User: What is the target, and where does the nanobody sit on it?

Target sequence: MNIIDTHKEGQVLSVTIHSHFNLRTKNKIESRLTPGINKLTINLINCNFIDSEGVIFLHEWLKSGNDLLLKKPPPIFFEILEILELDDLWDLENIIIN

Starting nanobody: QVQLVESGGGLVQAGGSLRLSCAASGLTFSLYNLGWFRQAPGKEREFVAAIDLEGEPEYADSVKGRFTISRDNSKNTQYLQMNSLKPEDTAVYYCAALNALLGDFGSRTIYWGQGTQVTVSS

The two are predicted to dock like this:
């Protein structure tokens, strides 16, 4: 079973996560992140869990000046953002797609 | 103490070929996503080619079908085979490596080589 599916087009990596967004999933995404990629689109419709490793990875991605789109993040994602005090730092209106 | 060293640049006639190499010390390429960028005088550095840890290559539209990126992890080296060279390929070519190590909490740092000049005469 693939834990993620990925597709590259131009400078965009598109990812669908099929269970958990954790350290293992993060590392699989990173194995596809070549130097020319500057936008990450992650579909979380089938993902019911994300931990701090997933959220910290996304924060570091944004901090590097890259673009991020998240589709249908689970409720726990917003709880982690609040705990890590990132909910005011991220431009959630432009990052999250429901 | 990380060092990426490009070689294989030079002067070549239009239609000719060159093979660029980039050897690394202080890091292990098998743990890195790799690429090549180029910068012509008065222009911004632009993407040329990349190869990820899964071995999948990608190319800028301007070089597709003419350039081939590859890696040899046993020699800690990546390569750019450049065929059917055109004067517009004239630039300094830079080796790039992006860390994909597990558990690295640092910034996403791209390591750059010093560059090698490629000049294509008409």
């Amino acid at each position: 079973m693939n834990i993620i599916d990925t597709h590259k087009e131009g400078q965009v990596l598109s990812v669908t996560i099929h269970s958990h967004f954790n350290l293992r999933t993060k590392n699989k995404i990173e194995s596809r992140l070549t130097p020319g990629i500057n936008k990450l689109t992650i579909n979380l419709i089938n993902c019911n869990f994300i931990d701090s490793e997933g959220v910290i990875f996304l924060h570091e991605w944004l901090k590097s000046g890259n673009d991020l789109l998240l589709k249908k993040p689970p409720p726990i994602f917003f709880e982690i953002l609040e705990i890590l005090e990132l909910d005011d730092l991220w431009d959630l209106e432009n990052i999250i797609i429901n | 103490q990380v060092q990426l060293v490009e070689s294989g640049g030079g002067l070549v006639q239009a239609g000719g070929s060159l093979r660029l190499s980039c050897a690394a010390s202080g890091l292990t390429f098998s743990l890195y996503n790799l690429g090549w960028f180029r910068q012509a005088p008065g222009k911004e550095r632009e993407f040329v080619a990349a190869i990820d840890l899964e071995g999948e290559p990608e190319y800028a539209d301007s070089v597709k079908g003419r350039f081939t990126i590859s890696r040899d992890n046993s020699k800690n080296t990546q390569y750019l085979q450049m065929n059917s060279l055109k004067p517009e390929d004239t630039a300094v070519y830079y080796c790039a490596a992006l860390n994909a190590l597990l558990g690295d909490f640092g910034s996403r740092t791209i390591y750059w080589g010093q560059g090698t000049q490629v000049t294509v005469s008409s």

Advisor: The target is a STAS domain-containing protein from Balneolaceae. Its site includes a helix carrying Glu30, Ser31 and Arg32, the following loop with Thr34 and Pro35, and a strand bearing Lys8. All structures are computer models, and effects on binding are predicted from them, not measured. Numbering is sequential along each chain, not by an antibody scheme.

User: What does Leu53Ile + Ser107Trp do to the binder?

Advisor: Leu53 in CDR2 rests against target Ser31, their backbones hydrogen-bonded, while Ser107 in CDR3 has no stable contact. The pair is predicted to diminish binding sharply. No reliable pose emerges, so contacts cannot explain the loss, and the starting design stays.

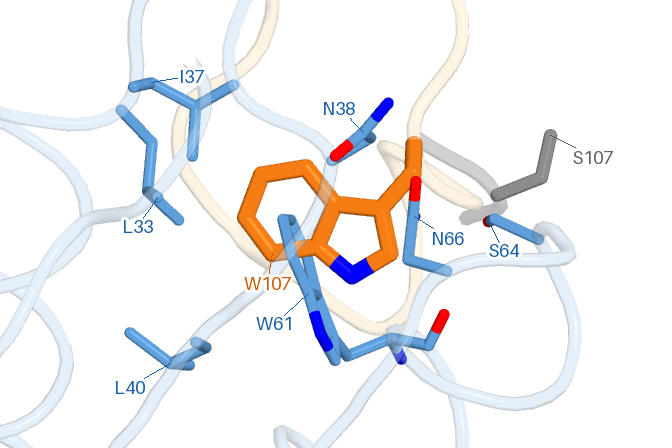
Ser107Trp overlaid on the earlier pose near target Leu33 and Trp61, with the old side chain gray, the new orange and target residues blue. Dashes in these pictures mark polar contacts in a single prediction; a bond that most other predictions lack is treated as absent in the text.

User: And Leu102Ser + Asp104Ser?

Advisor: Neither CDR3 residue holds the target steadily beforehand. This round is predicted to boost binding and gives the best design so far. Ser102 hydrogen-bonds to target Glu30, Ser104 to target Glu53, and the binder's Gly103 backbone to target Lys26. Removing a negative charge near that Glu53 may help, though neither substitution is isolated.

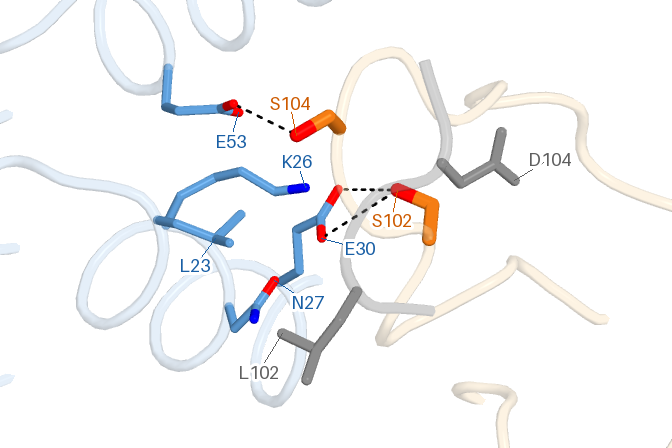
Leu102Ser + Asp104Ser beside target Lys26, Glu30 and Glu53.

User: What about Asn33Phe + Ala96Trp?

Advisor: Asn33 in CDR1 hydrogen-bonds to the target backbone at Glu30 and Leu33, and Ala96 in CDR3 touches target Pro35. Predicted binding is greatly diminished, so both substitutions are discarded. The pose is uncertain; lost hydrogen bonds or crowding by either ring could be responsible.

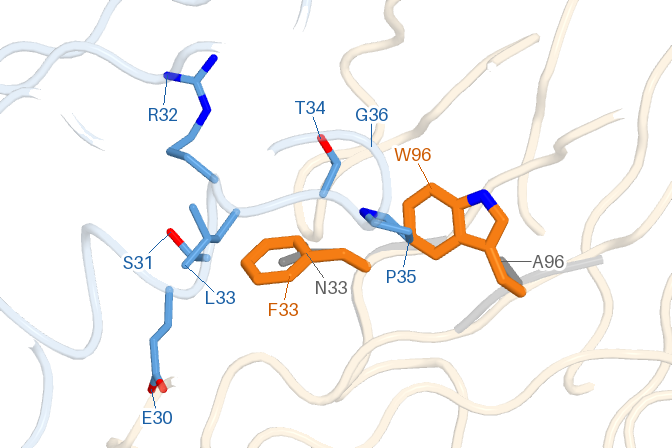
Asn33Phe + Ala96Trp overlaid on the earlier pose, with target Glu30, Leu33 and Pro35.

User: How does Glu58Asn fare?

Advisor: Glu58 in CDR2 forms a salt bridge with target Lys8 and a hydrogen bond with target Thr34. The substitution is predicted to boost binding and is carried forward. Asn58 keeps the Thr34 bond, lies against Lys8 and bonds to the target's Gly10 backbone. An amide can donate hydrogen bonds as well as accept them, which probably suits this spot. Elsewhere, binder Lys64 gains a salt bridge with target Glu9, while binder Glu54 loses one with target Lys28.

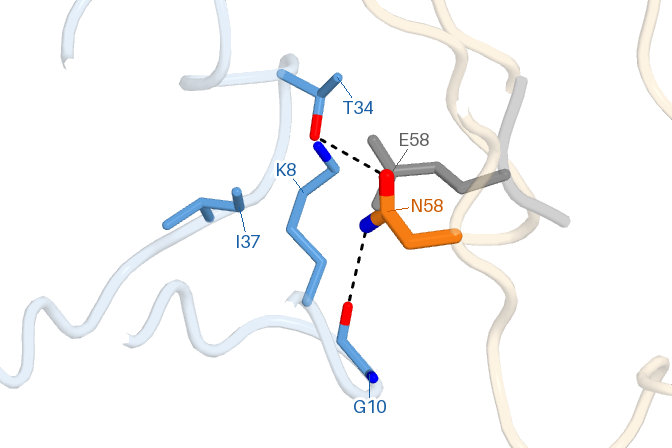
Glu58Asn among target Lys8, Gly10 and Thr34.

User: What happens with Ala50Gln + Ser102Tyr?

Advisor: Ala50 in CDR2 sits against target Thr34, and Ser102 now only grazes target Lys26 and Glu30. Replacing them is predicted to diminish binding, so both stay as they were. Gln50 bonds to target Thr34 and the Gly36 backbone, but binder Asn58 loses its Thr34 bond, and Tyr102 makes little contact. The two amides may compete for one partner.

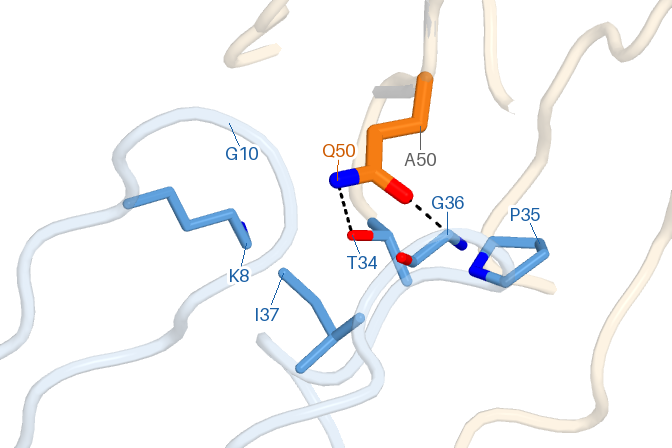
Ala50Gln near target Thr34 and Gly36.

User: And Leu53Met + Ser102Ala?

Advisor: Leu53 leans on target Ser31, while Ser102's contacts remain faint. Predicted binding is about unchanged, and neither substitution is kept. Met53 covers the same serine and Ala102 has no steady partner, suggesting that the binder's hydroxyl at 102 adds little here.

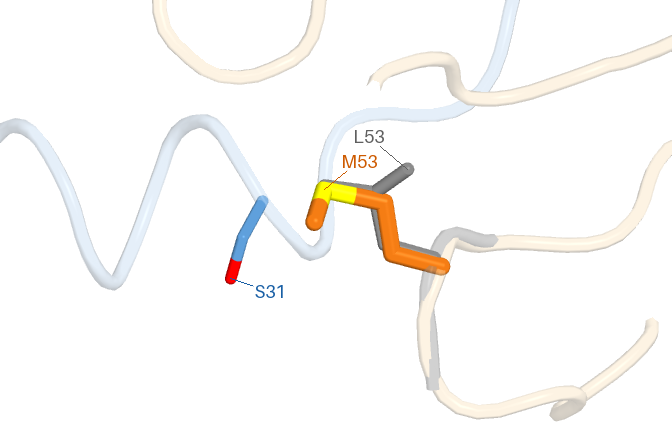
Leu53Met beside target Ser31.

User: What comes of Leu101Phe + Ser107Arg?

Advisor: Both original CDR3 residues lack a steady contact. The combination is predicted to boost binding and becomes the best design so far. Phe101 lies against target Asn27 and Ser31, and Arg107 forms a salt bridge with target Glu60, despite the target's Lys63 nearby. Binder Ser102 also bonds to target Lys26 and Glu30, and binder Phe105 meets target Ser52. The broader CDR3 contact probably helps, but either substitution could be responsible.

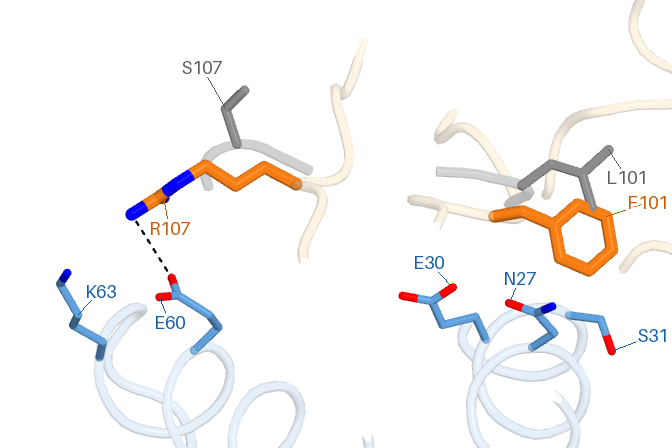
Leu101Phe + Ser107Arg with target Asn27, Ser31, Glu60 and Lys63.

User: What does Tyr59Trp do?

Advisor: Tyr59 in CDR2 just brushes target Gly10. Binding is predicted to stay level, so tyrosine remains. The larger ring makes equally little contact, which may explain this, although binder Glu54 loses its salt bridge with target Arg32.

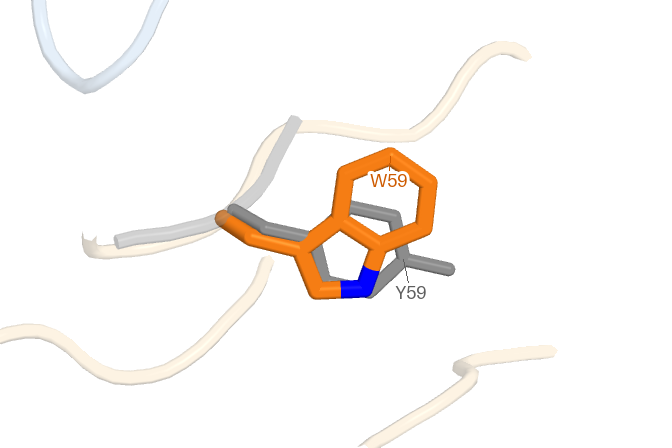
Tyr59Trp, with no target residue close enough to draw.

User: And Asp52Gln?

Advisor: Asp52 in CDR2 forms a salt bridge with target Lys8 and rests against target Arg32. Glutamine is predicted to diminish binding severely and is not kept. It reduces the bridge to a hydrogen bond, and binder Glu54 and Glu56 lose their own bridges to Arg32 and Lys8. A short acid here seems to organize the loop against this positive patch.

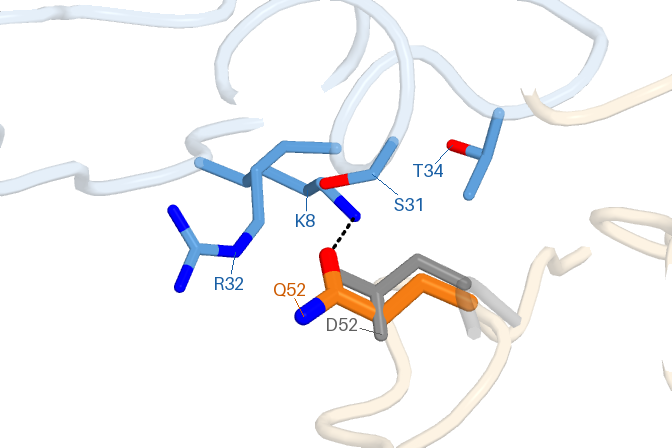
Asp52Gln near target Lys8 and Arg32.

User: How about Gly35Tyr + Tyr59Thr?

Advisor: Gly35 in CDR1 scarcely reaches target Pro35, and Tyr59 skims target Gly10. This round is predicted to diminish binding greatly and is set aside. There is no dependable pose. Tyrosine may not fit where glycine was, but the threonine cannot be ruled out.

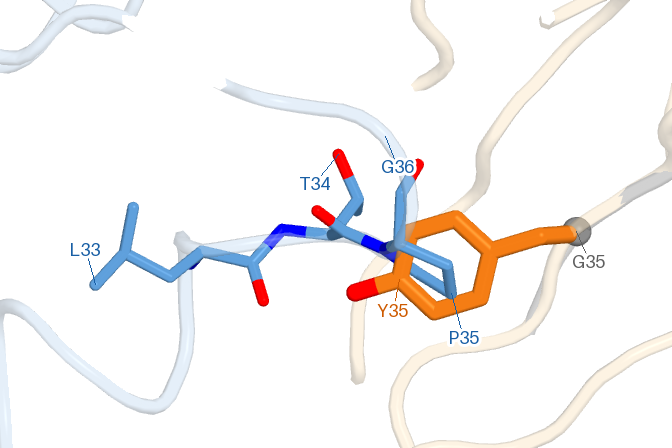
Gly35Tyr overlaid on the earlier pose, beside target Thr34, Pro35 and Gly36.

User: What follows from Glu54Met + Phe101Ser?

Advisor: Glu54 in CDR2 pairs with target Arg32, and Phe101 covers target Asn27 and Ser31. Little change in binding is predicted, so the best design so far stands. Met54 still touches Arg32, and Ser101 hydrogen-bonds to Asn27. Neither the charge nor the ring appears essential, though opposing effects could cancel.

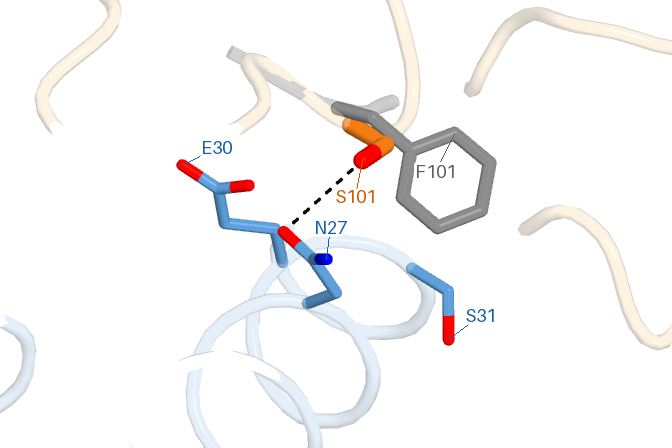
Phe101Ser with target Asn27, Glu30 and Ser31.

User: And Asp52Trp?

Advisor: This replaces the acid contacting target Lys8 and Arg32. Predicted binding diminishes steeply, and aspartate stays. No trustworthy pose results; plausibly the ring is too large, and it cannot supply the salt bridge.

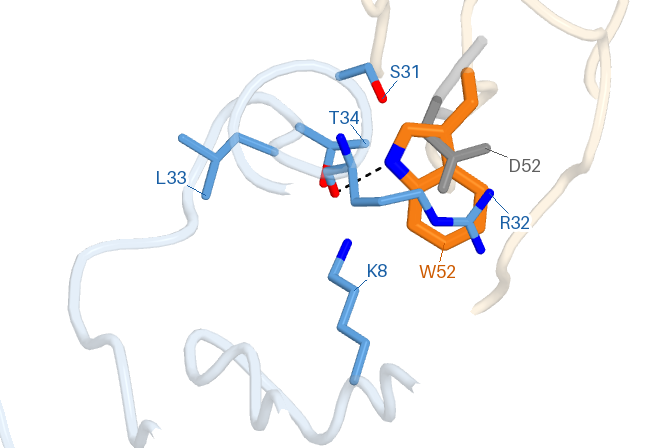
Asp52Trp overlaid on the earlier pose, near target Lys8, Arg32 and Thr34.

User: What about Leu34Trp + Ser102His?

Advisor: Leu34 in CDR1 hardly meets target Pro35, while Ser102 bonds to target Lys26 and Glu30. The prediction is for similar binding, and neither is adopted. Trp34 remains peripheral and His102 loses those bonds. New contacts, such as binder Ala96 against target Pro35, may compensate, or the bonds may matter little.

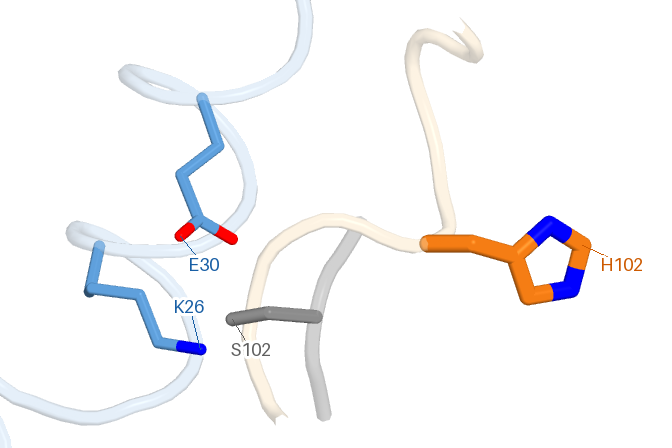
Ser102His beside target Lys26 and Glu30.

User: How does Tyr59Val + Arg108Tyr turn out?

Advisor: Tyr59 grazes target Gly10, and Arg108 in CDR3 hydrogen-bonds to the target backbone at Glu30 and Leu33. The pair is predicted to diminish binding and is dropped. Val59 has no steady contact, while Tyr108 bonds to target Glu30 and lies against target Phe57 and Trp61. These gains perhaps fail to offset the lost backbone bonds and altered CDR2 contacts, though the substitutions are not separated.

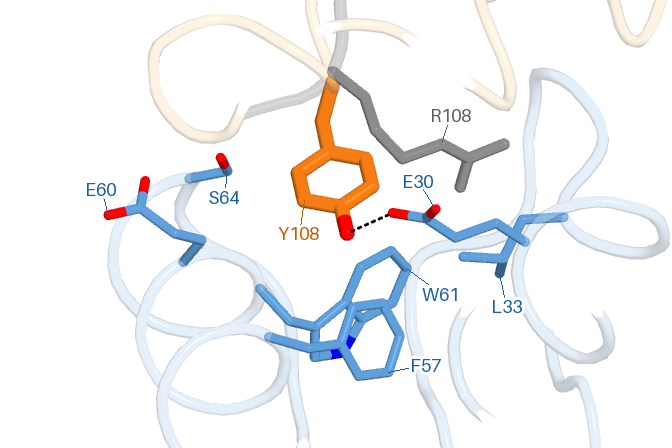
Arg108Tyr, with the old binder overlaid on the new pose, near target Glu30, Leu33, Phe57 and Trp61.

User: And Glu56Val?

Advisor: Glu56 in CDR2 forms a salt bridge with target Lys8. Predicted binding holds about steady, and glutamate is retained. Val56 only brushes target Lys8 and Arg32. The bridge looks dispensable, perhaps because binder Asp52 also pairs with that lysine.

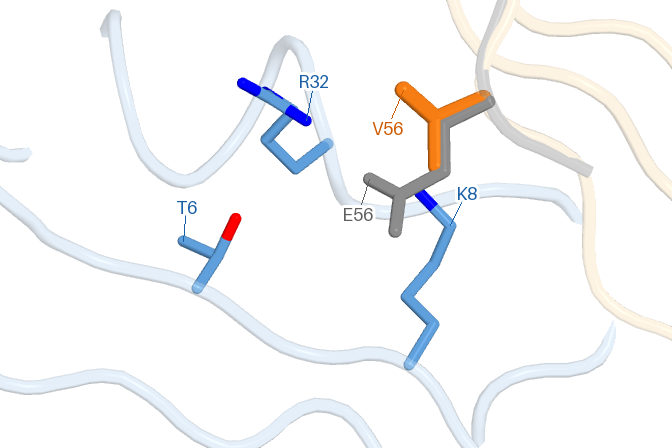
Glu56Val near target Thr6, Lys8 and Arg32.

User: How about Asp52Phe?

Advisor: The aspartate bridges to target Lys8 and lies against target Arg32. Phenylalanine is predicted to diminish binding drastically and is discarded. No credible pose appears. Like glutamine and tryptophan, it is larger and uncharged, so size, lost charge or both may be the cause.

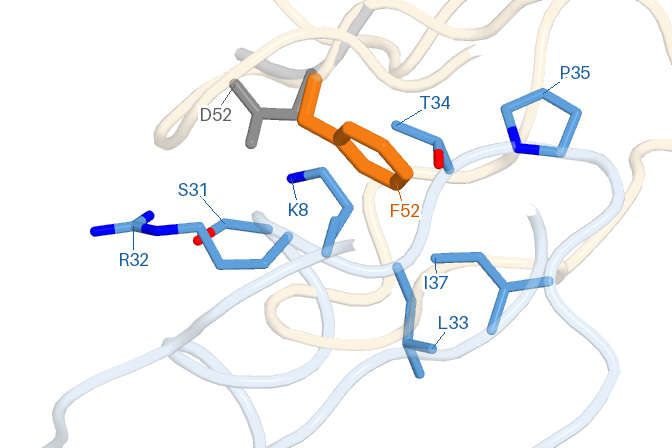
Asp52Phe overlaid on the earlier pose, near target Lys8, Arg32 and Thr34.

User: What does Glu54Lys + Glu56Lys do?

Advisor: These glutamates pair with target Arg32 and Lys8, respectively. Reversing both charges is predicted to diminish binding, so neither lysine is kept. Lys54 sits near the like-charged Arg32, and Lys56 has only a backbone hydrogen bond to Lys8. Since neutral replacements are tolerated in separate rounds, repulsion or losing both bridges at once is the likely cost.

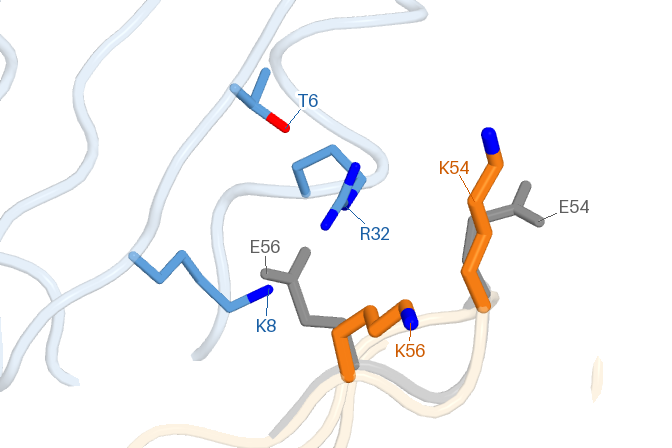
Glu54Lys + Glu56Lys beside target Thr6, Lys8 and Arg32.

User: Which design is best overall?

Advisor: It carries Glu58Asn + Leu101Phe + Leu102Ser + Asp104Ser + Ser107Arg, together predicted to boost binding greatly over the start.

Final sequence: QVQLVESGGGLVQAGGSLRLSCAASGLTFSLYNLGWFRQAPGKEREFVAAIDLEGEPNYADSVKGRFTISRDNSKNTQYLQMNSLKPEDTAVYYCAALNAFSGSFGRRTIYWGQGTQVTVSS

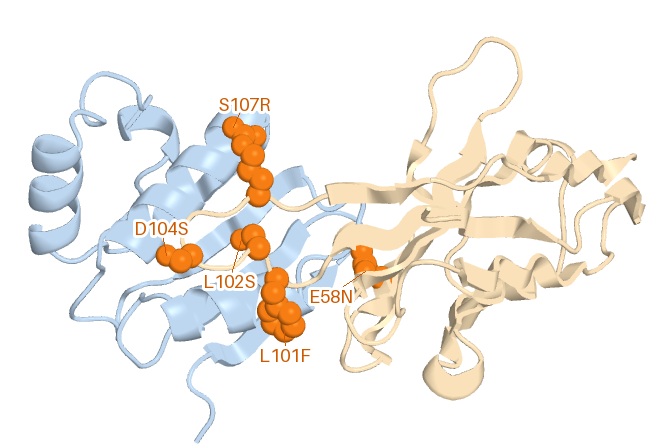
The final complex, with the target pale blue, the binder pale orange and side chains that differ from the start as orange spheres.

User: What does this target want from a binder?

Advisor: The predictions most clearly favor a short acid at binder position 52, facing target Lys8 and Arg32, and asparagine over glutamate at 58. They also favor keeping binder Asn33 and Arg108, both hydrogen-bonded to the target backbone, though neither is changed alone. In CDR3, the favored combination has serines at 102 and 104, Phe101, and Arg107 reaching target Glu60, with 101 and 102 fairly tolerant. The predictions argue against larger neutral residues at binder position 52 and paired positive charges at 54 and 56. Less certainly, since the evidence comes from double substitutions, they discourage bulky rings at binder positions 33, 35 and 96, beside the target's Thr34 and Pro35.